Designing a minibinder against prefoldin subunit 1

The starting design is a 74-residue minibinder with two helices and a short strand, set against prefoldin subunit 1 from Pucciniales. All structures and binding effects here are model predictions, and experiments might show otherwise.

Target: MSNDQQNDEIRNILGQLQRQARDVTRELTRCRAELGHKVRVARQSSLTLTELNKLATGDIRFYQPVGKMFMLKSRTSIDDGLKTKQKSAEDDVNKLITRIKSLEAEVEANQRALKEIVRSIDMESRPV

Starting design: QPPEPLEFSDEQYDKLMKVNRKAADAMKYSTSPKALKEYLKYVREAIKLSLKFAKEVTGDEKAYVNSIKELLSQ

Backbone model:
Amino acid sequence: MSNDQQNDEIRNILGQLQRQARDVTRELTRCRAELGHKVRVARQSSLTLTELNKLATGDIRFYQPVGKMFMLKSRTSIDDGLKTKQKSAEDDVNKLITRIKSLEAEVEANQRALKEIVRSIDMESRPV
Amino acid sequence: QPPEPLEFSDEQYDKLMKVNRKAADAMKYSTSPKALKEYLKYVREAIKLSLKFAKEVTGDEKAYVNSIKELLSQ
């Protein structure tokens, strides 16, 4: 393998690692922002449910927005909706944490591969 | 037969939407104790207004309009 072919191959590998690092970093940033959002949704749903539970039990007629109008809806249906929203947000948080850990491992793998290539170049260029 | 919708006046609706927006803004970027306290303040105000306006429209103290923004997508 000639030095020109070896240099071209190294350049291609470095380019691939840089593109991969950029793509993973972009996705990691998106996932971290979404995680923050889902954590806030879960907390808001919990707090709102607690405040609604302070309303008197019994025949409180609950209305839900449909556009600018409000339609009658059972208290149980509204409570279930809040619990579902809270549960869905908590599930999304767990999925995002797993996704973020996977992306962080990919960043570490890319960084390790890059360091190996740079170390290989440094060792070949050093005099005895 | 379908239940009849409840309509608030434009003024009542605008007041509820302002409070709902303030609640959403309180926790837009943070879950700090200060942000949580502010969120709860506006949730409680929204519940109070919802009970007041529902009573004004229906004459029934047992009516509540769920205007909290995180519930609006339900």
């Amino acid at each position: 393998m000639s030095n020109d072919q070896q240099n071209d191959e190294i350049r291609n590998i470095l380019g691939q690692l840089q593109r991969q690092a950029r793509d993973v970093t972009r996705e990691l940033t998106r996932c971290r922002a979404e995680l923050g959002h889902k954590v806030r949704v879960a907390r808001q749903s919990s707090l709102t449910l607690t405040e609604l539970n302070k309303l008197a039990t019994g025949d409180i007629r609950f209305y839900q927005p449909v556009g600018k109008m409000f339609m009658l809806k059972s208290r149980t249906s509204i409570d279930d909706g809040l619990k579902t929203k809270q549960k869905s947000a908590e599930d999304d948080v767990n999925k995002l944490i797993t996704r973020i850990k996977s992306l962080e491992a990919e960043v570490e793998a890319n960084q390790r591969a890059l360091k190996e290539i740079v170390r290989s170049i440094d060792m070949e260029s050093r005099p005895v | 037969q379908p239940p009849e919708p409840l309509e608030f006046s434009d003024e009542q609706y605008d007041k509820l939407m302002k409070v709902n927006r303030k609640a959403a803004d309180a926790m837009k970027y943070s879950t700090s104790p200060k942000a949580l306290k502010e969120y709860l303040k506006y949730v409680r105000e929204a519940i109070k207004l919802s009970l007041k306006f529902a009573k004004e429209v229906t004459g029934d103290e047992k009516a509540y309009v769920n205007s909290i923004k995180e519930l609006l997508s339900q």

The binder's second helix lies along a target helix, meeting the target's Gln44, Leu47, Thr48 and Glu51. The binder's strand pairs with the target strand at Arg61 and Tyr63, while its N-terminal loop runs beside the target's Met69 and Phe70. Each trial alters the reference, the best design so far, which at first is the starting design. Changes always refer to binder residues.

1. Binder strand residue Tyr64 touches the target's Leu52, Leu55 and Phe62, and its backbone pairs with target Arg61 and Tyr63. Is leucine in place of Tyr64 tolerated without loss of affinity? Prediction: Yes, affinity is about unchanged, and the reference stays. Leucine no longer reaches the target's two leucines but keeps Phe62 and the backbone hydrogen bonds, which may be enough.

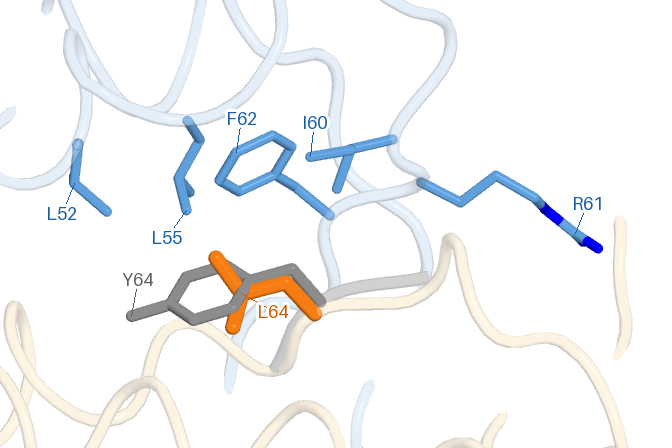
Leucine in place of Tyr64 near target Leu52, Leu55 and Phe62, with the old side chain gray, the new one orange and target residues blue. The close-ups each come from a single predicted structure, whose polar contacts are dashed; the discussion ignores those that don't recur across predictions.

2. Binder loop residues Lys28 and Thr31 meet target Arg40, while Ile47, in the second helix, rests against target Glu51, Leu52 and Leu55. Would aspartate in place of both Lys28 and Thr31, with histidine in place of Ile47, help or hurt the interaction? Prediction: Hurt, badly, so the reference stays. The binder cannot be placed reliably. Polar histidine may suit the leucine patch poorly, but the aspartates could also be responsible.

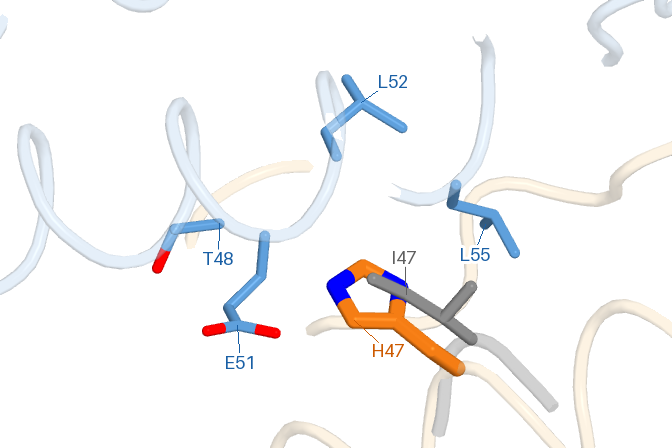
Histidine in place of Ile47, near target Glu51, Leu52 and Leu55.

3. Binder strand residue Ala63 only grazes the target's Arg61 and Tyr63. How would you rate leucine in place of Ala63 for binding? Prediction: Beneficial, most likely, and this becomes the reference. Leucine settles against both target residues, probably covering an aromatic ring and an arginine stem that alanine is too short to bury.

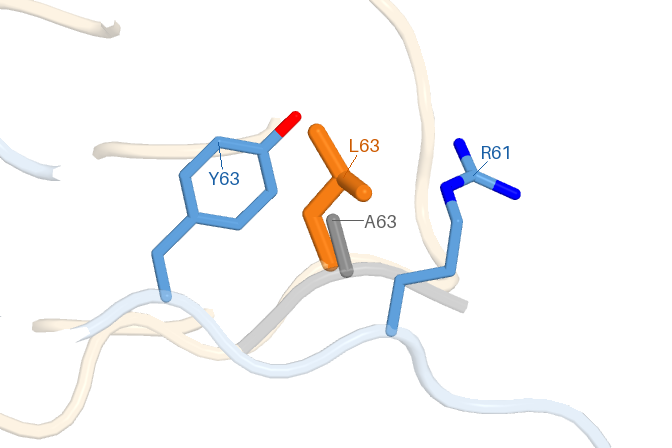
Leucine in place of Ala63, beside target Arg61 and Tyr63.

4. Binder Glu4 touches target Leu72, and helical Leu40 touches target Leu47 and Glu51. Binder Lys62 contacts target Asp59 and Ile60 and pairs its backbone with Arg61. Are isoleucine in place of Glu4, serine in place of Leu40 and alanine in place of Lys62 tolerated? Prediction: Yes, with affinity much the same, and the reference stands. Ile4 brushes target Tyr63 and Phe70, Ser40 retains Glu51, and Ala62 touches Arg61 without the backbone bond. The lost contacts seem dispensable, unless the effects cancel.

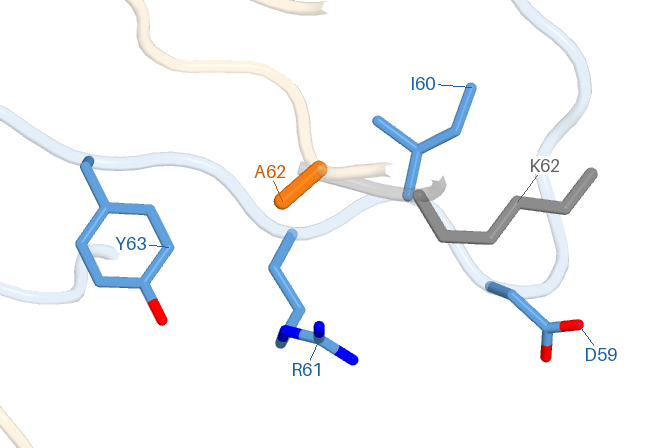
Alanine in place of Lys62, near target Asp59, Ile60 and Arg61.

5. Binder Lys37 makes no lasting contact. In the loop after the binder's strand, Asn66 hydrogen-bonds to target Tyr63 and Gln64, and Lys69 skims target Gln64 and Lys85. Would arginine in place of Lys37, valine in place of Asn66 and isoleucine in place of Lys69 help or hurt? Prediction: Neither, really, and the reference is kept. Val66 only brushes target Tyr63, and the other two make no steady contact. Asparagine's hydrogen bonds appear expendable here, although a new contact between binder Leu16 and target Phe70 may compensate.

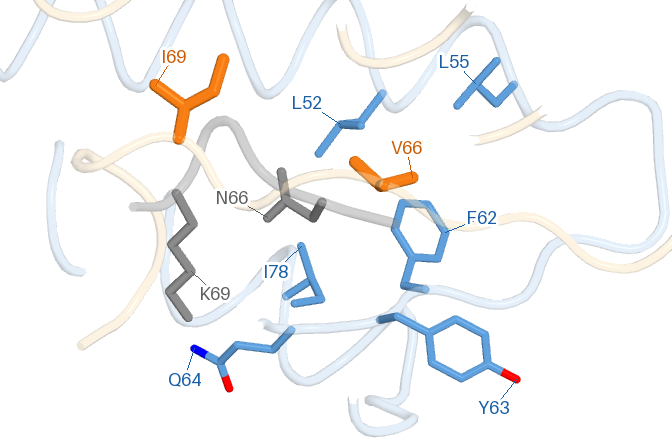
Valine in place of Asn66 and isoleucine in place of Lys69, with target Tyr63, Gln64 and Ile78.

6. Binder strand residue Val65 sits against target Phe70. How does arginine in place of Val65 rate for binding? Prediction: Very harmful, most likely, so it is dropped. No dependable bound arrangement emerges. Valine favors strands and suits an aromatic neighbor, whereas a long, charged side chain is probably hard to accommodate here.

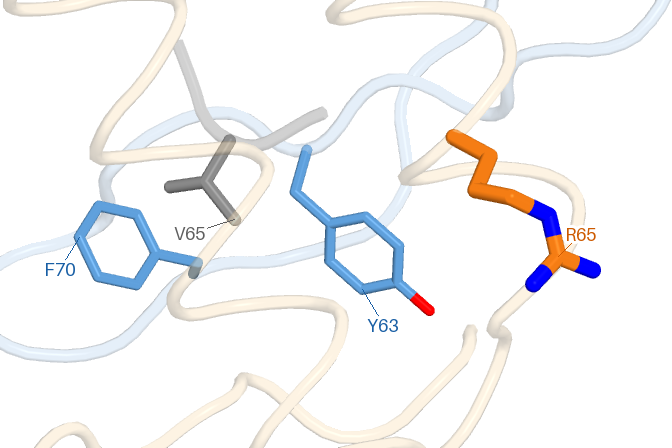
Arginine in place of Val65, laid onto the earlier design's pose beside target Tyr63 and Phe70.

7. Ala24, in the binder's first helix, has no steady partner, while Leu40 touches target Leu47 and Glu51. Are leucine in place of Ala24 and serine in place of Leu40 tolerated? Prediction: Yes, and affinity even improves, so both enter the reference. Leu24 lightly touches target Gln44, Ser40 grazes leucine's former partners, and binder Tyr39 gains a hydrogen bond to the backbone of target Gln44. The helices may seat better, but these light contacts do not clearly explain the gain or identify its source.

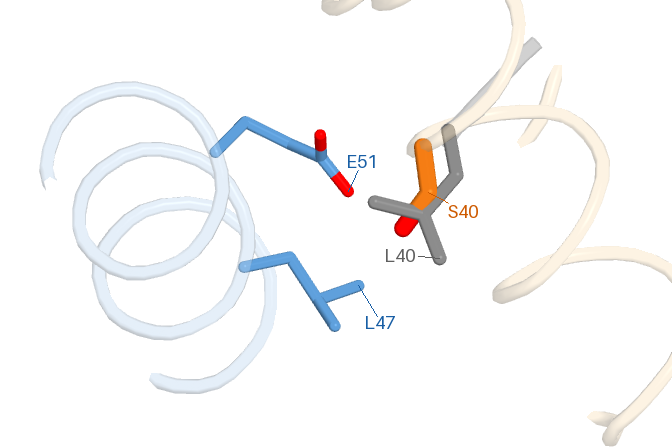
Serine in place of Leu40, facing target Leu47 and Glu51.

8. In the binder's second helix, Leu36 touches target Arg43 and Leu47, and Tyr39 lies across target Gln44 and Leu47, hydrogen-bonding to Gln44 and Thr48. Binder Ile68 also touches that threonine. Would phenylalanine in place of Leu36, lysine in place of Tyr39 and valine in place of Ile68 help or hurt? Prediction: Hurt, severely, and the reference remains. Phe36 keeps only target Leu47, Val68 keeps Thr48, and Lys39 retains tyrosine's neighbors without its hydrogen bonds. Trading a ring for a flexible, charged chain is a plausible cause, though it is not tested alone.

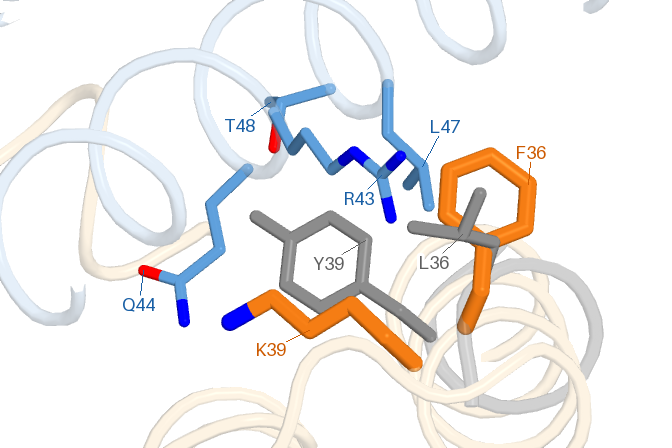
Lysine in place of Tyr39 and phenylalanine in place of Leu36, with target Arg43, Gln44, Leu47 and Thr48.

9. Binder Pro3 touches target Leu72, Lys28 bonds through its backbone to target Arg40, and Ile47 meets target Glu51, Leu52 and Leu55. How do isoleucine in place of Pro3, arginine in place of Lys28 and valine in place of Ile47 rate for binding? Prediction: Neutral, most likely, leaving the reference as it is. Ile3 touches target Met71, Arg28 preserves the backbone bond, and Val47 keeps only Leu55. A smaller branched hydrophobic residue apparently suffices at position 47.

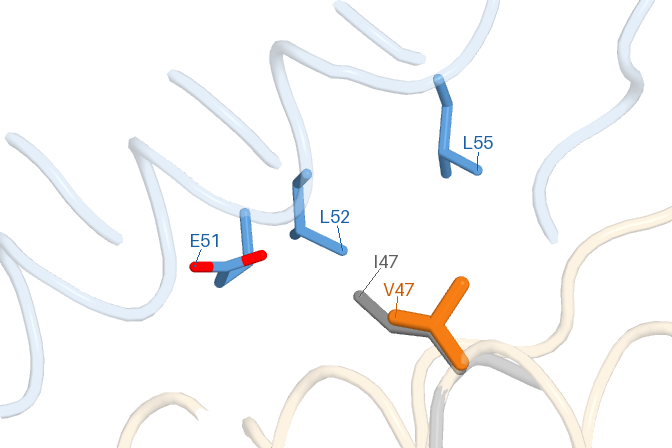
Valine in place of Ile47, near target Glu51, Leu52 and Leu55.

10. Binder Tyr64 covers target Leu52, Leu55 and Phe62, while binder Leu72 touches target Gln44 and Lys85, bonding to the latter through its backbone. Are arginine in place of Tyr64 and methionine in place of Leu72 tolerated? Prediction: No, much affinity is lost, and neither is kept. Arg64 leaves the hydrophobic pocket for target Ile60 and loses the backbone pairing with Tyr63, while Met72 scarcely reaches Lys85. Since leucine is tolerated at 64, the pocket probably needs nonpolar character, though methionine may share the blame.

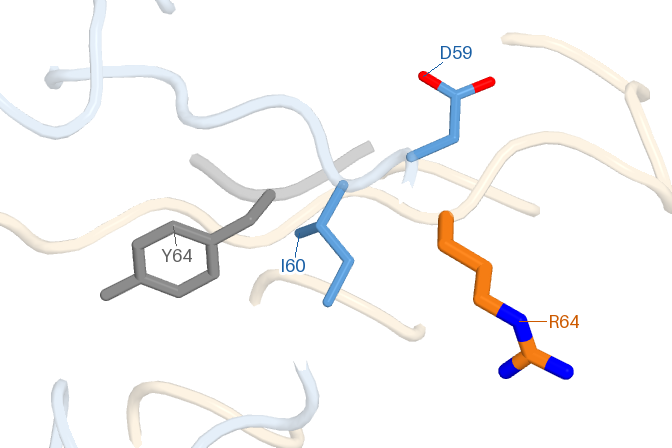
Arginine in place of Tyr64 near target Asp59 and Ile60, with the old binder laid onto the new pose.

11. Binder Tyr39 engages target Gln44, Leu47 and Thr48, whereas loop residue Ser67 just brushes target Pro65. Would valine in place of both Tyr39 and Ser67 help or hurt the interaction? Prediction: Hurt, greatly, so the reference holds. The complex has no trustworthy arrangement. Valine is short and less suited to helices, making position 39 the likelier cause, but the two changes are not separated.

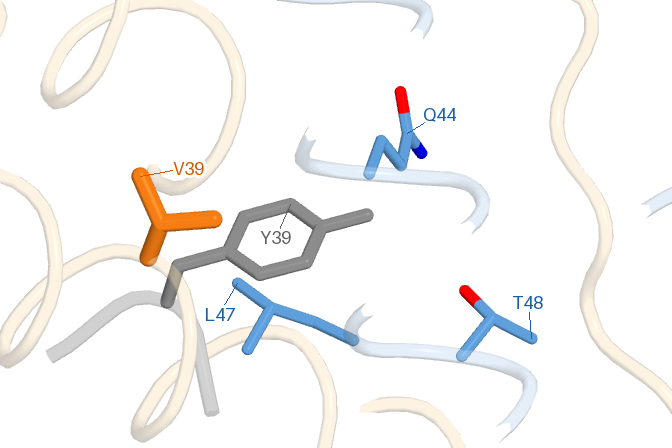
Valine in place of Tyr39, opposite target Gln44, Leu47 and Thr48.

12. Leu6, in the binder's N-terminal loop, touches target Tyr63 and Phe70 and pairs with the backbone of Phe70. How would you rate isoleucine in place of Leu6 for binding? Prediction: Neutral, most likely, and leucine stays. Isoleucine gives up side-chain contact with target Phe70 but keeps Tyr63 and the backbone bond, which probably matter more.

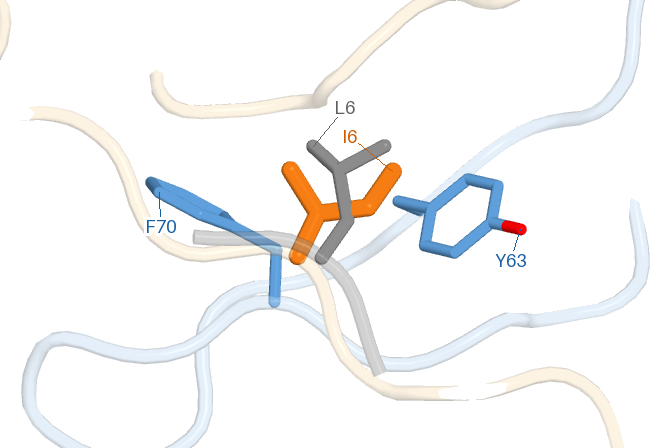
Isoleucine in place of Leu6, beside target Tyr63 and Phe70.

13. Binder Leu6 meets target Tyr63 and Phe70, Leu36 meets target Arg43 and Leu47, and Ile47 meets target Glu51, Leu52 and Leu55. Are isoleucine in place of Leu6, tryptophan in place of Leu36 and alanine in place of Ile47 tolerated? Prediction: No, affinity is lost, and the reference stays. Ile6 behaves as it does alone and Trp36 keeps leucine's partners, but Ala47 loses steady contact and binder Tyr39 loses its bond to target Gln44. Alanine is probably too small, although tryptophan's bulk could contribute.

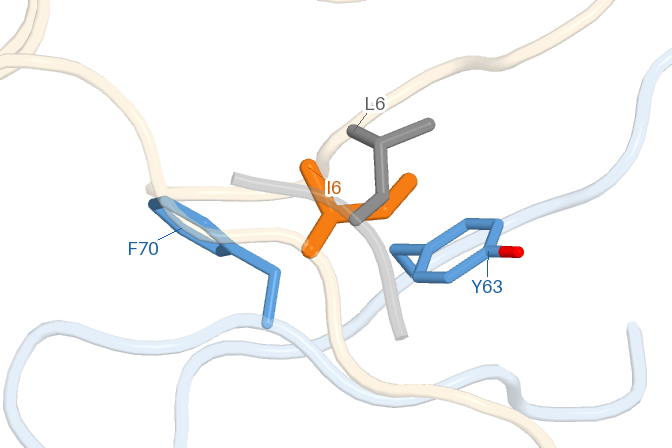
Isoleucine in place of Leu6, with target Tyr63 and Phe70.

14. Binder Tyr39 engages target Gln44, Leu47 and Thr48, and Arg44 forms a salt bridge with target Glu51. Binder Asn66 bonds to target Tyr63 and Gln64 and touches Ile78. Would threonine in place of Tyr39, tyrosine in place of Arg44 and isoleucine in place of Asn66 help or hurt? Prediction: Hurt, heavily, and all are discarded. The binder's position becomes too uncertain to read contacts. Removing the ring at 39 and the charge at 44 may leave the second helix poorly anchored, but no single change can be blamed.

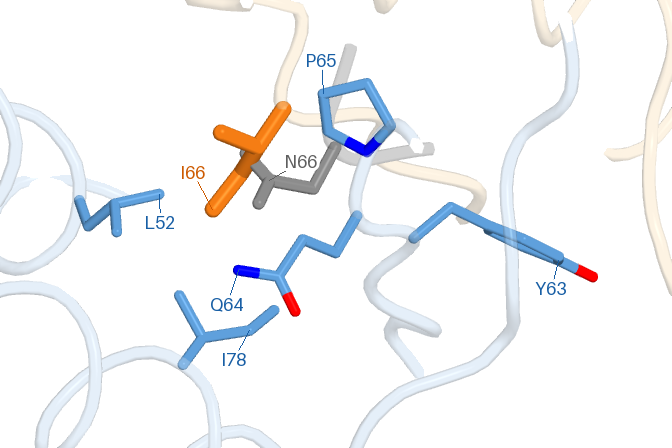
Isoleucine in place of Asn66, near target Tyr63, Gln64 and Ile78.

15. Binder Leu36 touches target Arg43 and Leu47, and loop residue Glu70 touches target Pro65. How do valine in place of Leu36 and leucine in place of Glu70 rate for binding? Prediction: Neutral, most likely, so the reference is unchanged. Val36 keeps target Leu47, which binder Met27 now also reaches, while Leu70 finds no lasting partner. The contacts given up seem peripheral.

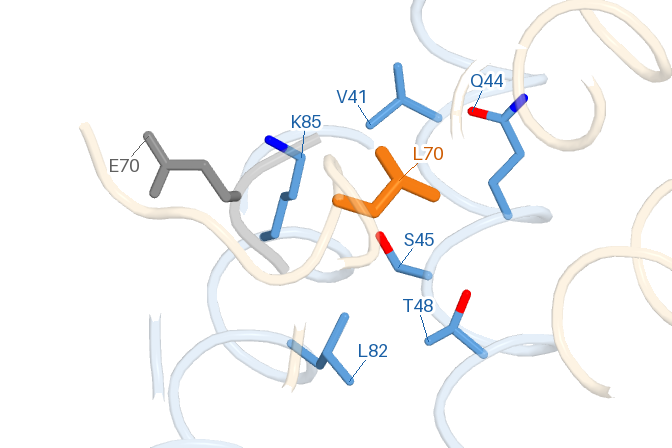
Leucine in place of Glu70 with target Gln44, Thr48, Leu82 and Lys85, the old binder laid onto the new pose.

16. Binder Pro5 touches target Met69, Tyr39 engages target Gln44, Leu47 and Thr48, and Asn66 meets target Tyr63, Gln64 and Ile78. Are lysine in place of Pro5, phenylalanine in place of Tyr39 and valine in place of Asn66 tolerated? Prediction: Yes, and affinity improves, making this the reference. Lys5 reaches target Met69 and Met71, Phe39 still covers Gln44 and Leu47, and Val66 keeps the backbone bond to Tyr63. Binder Pro3 and Glu4 gain backbone hydrogen bonds to target Tyr63 and Leu72, respectively. Removing a rigid proline may let this loop settle, though the credit cannot be divided. At 39, the ring seems to matter more than the hydroxyl.

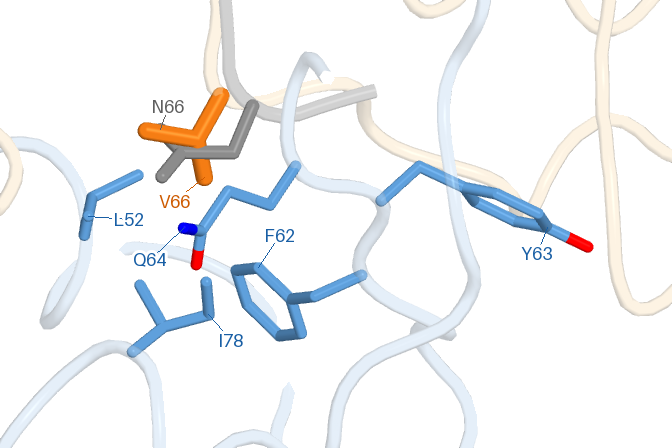
Valine in place of Asn66, near target Phe62, Tyr63 and Gln64.

17. In the binder's tail, Lys69 grazes target Pro65 and Gly67, and Ser73 has no steady partner. Would glycine in place of Lys69 and glutamine in place of Ser73 help or hurt the interaction? Prediction: Neither, really, and the reference stands. Gly69 skims target Thr48 and Leu82, Gln73 contacts target Lys85, and binder Lys62 loses a salt bridge to target Asp59. These small shifts may offset one another.

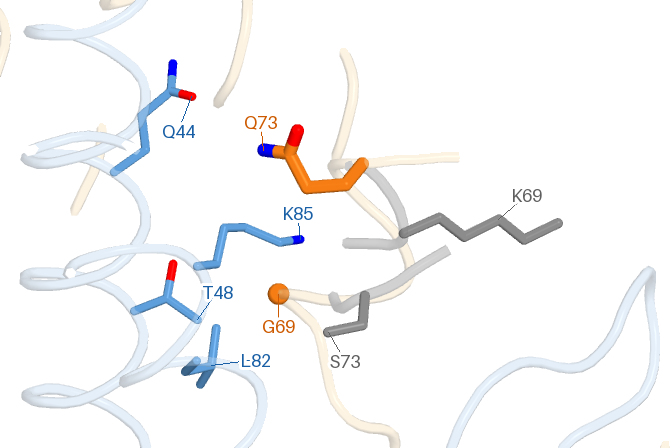
Glycine in place of Lys69 and glutamine in place of Ser73 near target Thr48, Leu82 and Lys85, with the old binder laid onto the new pose.

The best design comes from trial 16 and carries Lys5, Leu24, Phe39, Ser40, Leu63 and Val66. It is predicted to bind far better than the starting design, with a confidently modelled interface.

Final design: QPPEKLEFSDEQYDKLMKVNRKALDAMKYSTSPKALKEFSKYVREAIKLSLKFAKEVTGDEKLYVVSIKELLSQ

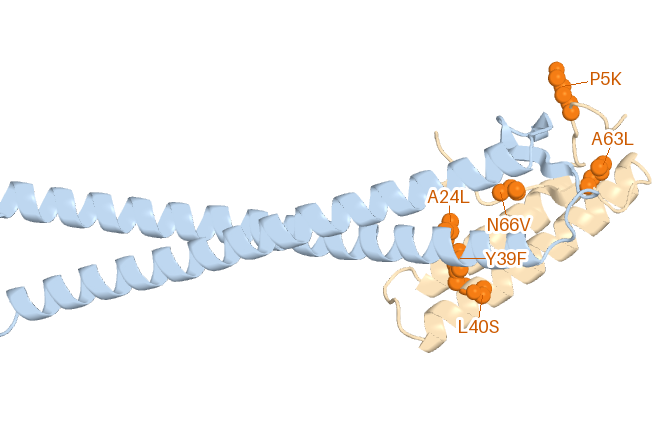
The whole final complex, with the target pale blue, the binder pale orange and side chains that differ from the start as orange spheres.

Against this target, the predictions favor a binder strand that pairs with the target's Arg61 and Tyr63 and presents nonpolar side chains. That means leucine at binder position 63, tyrosine or leucine at 64 toward target Phe62, and valine at 65 against target Phe70. They also favor an N-terminal loop that hydrogen-bonds along the target's Phe70 and Leu72, with leucine or isoleucine at 6.

Along the target helix, the predictions favor an aromatic ring at binder position 39 over target Gln44 and Leu47, and isoleucine or valine at 47. Every improved design retains binder Arg44, the salt-bridge partner of target Glu51, though its value is not tested alone. The clearest thing to avoid is arginine at 65. On evidence from combined changes, the predictions also argue against arginine at 64, lysine, valine or threonine at 39, and alanine or histidine at 47.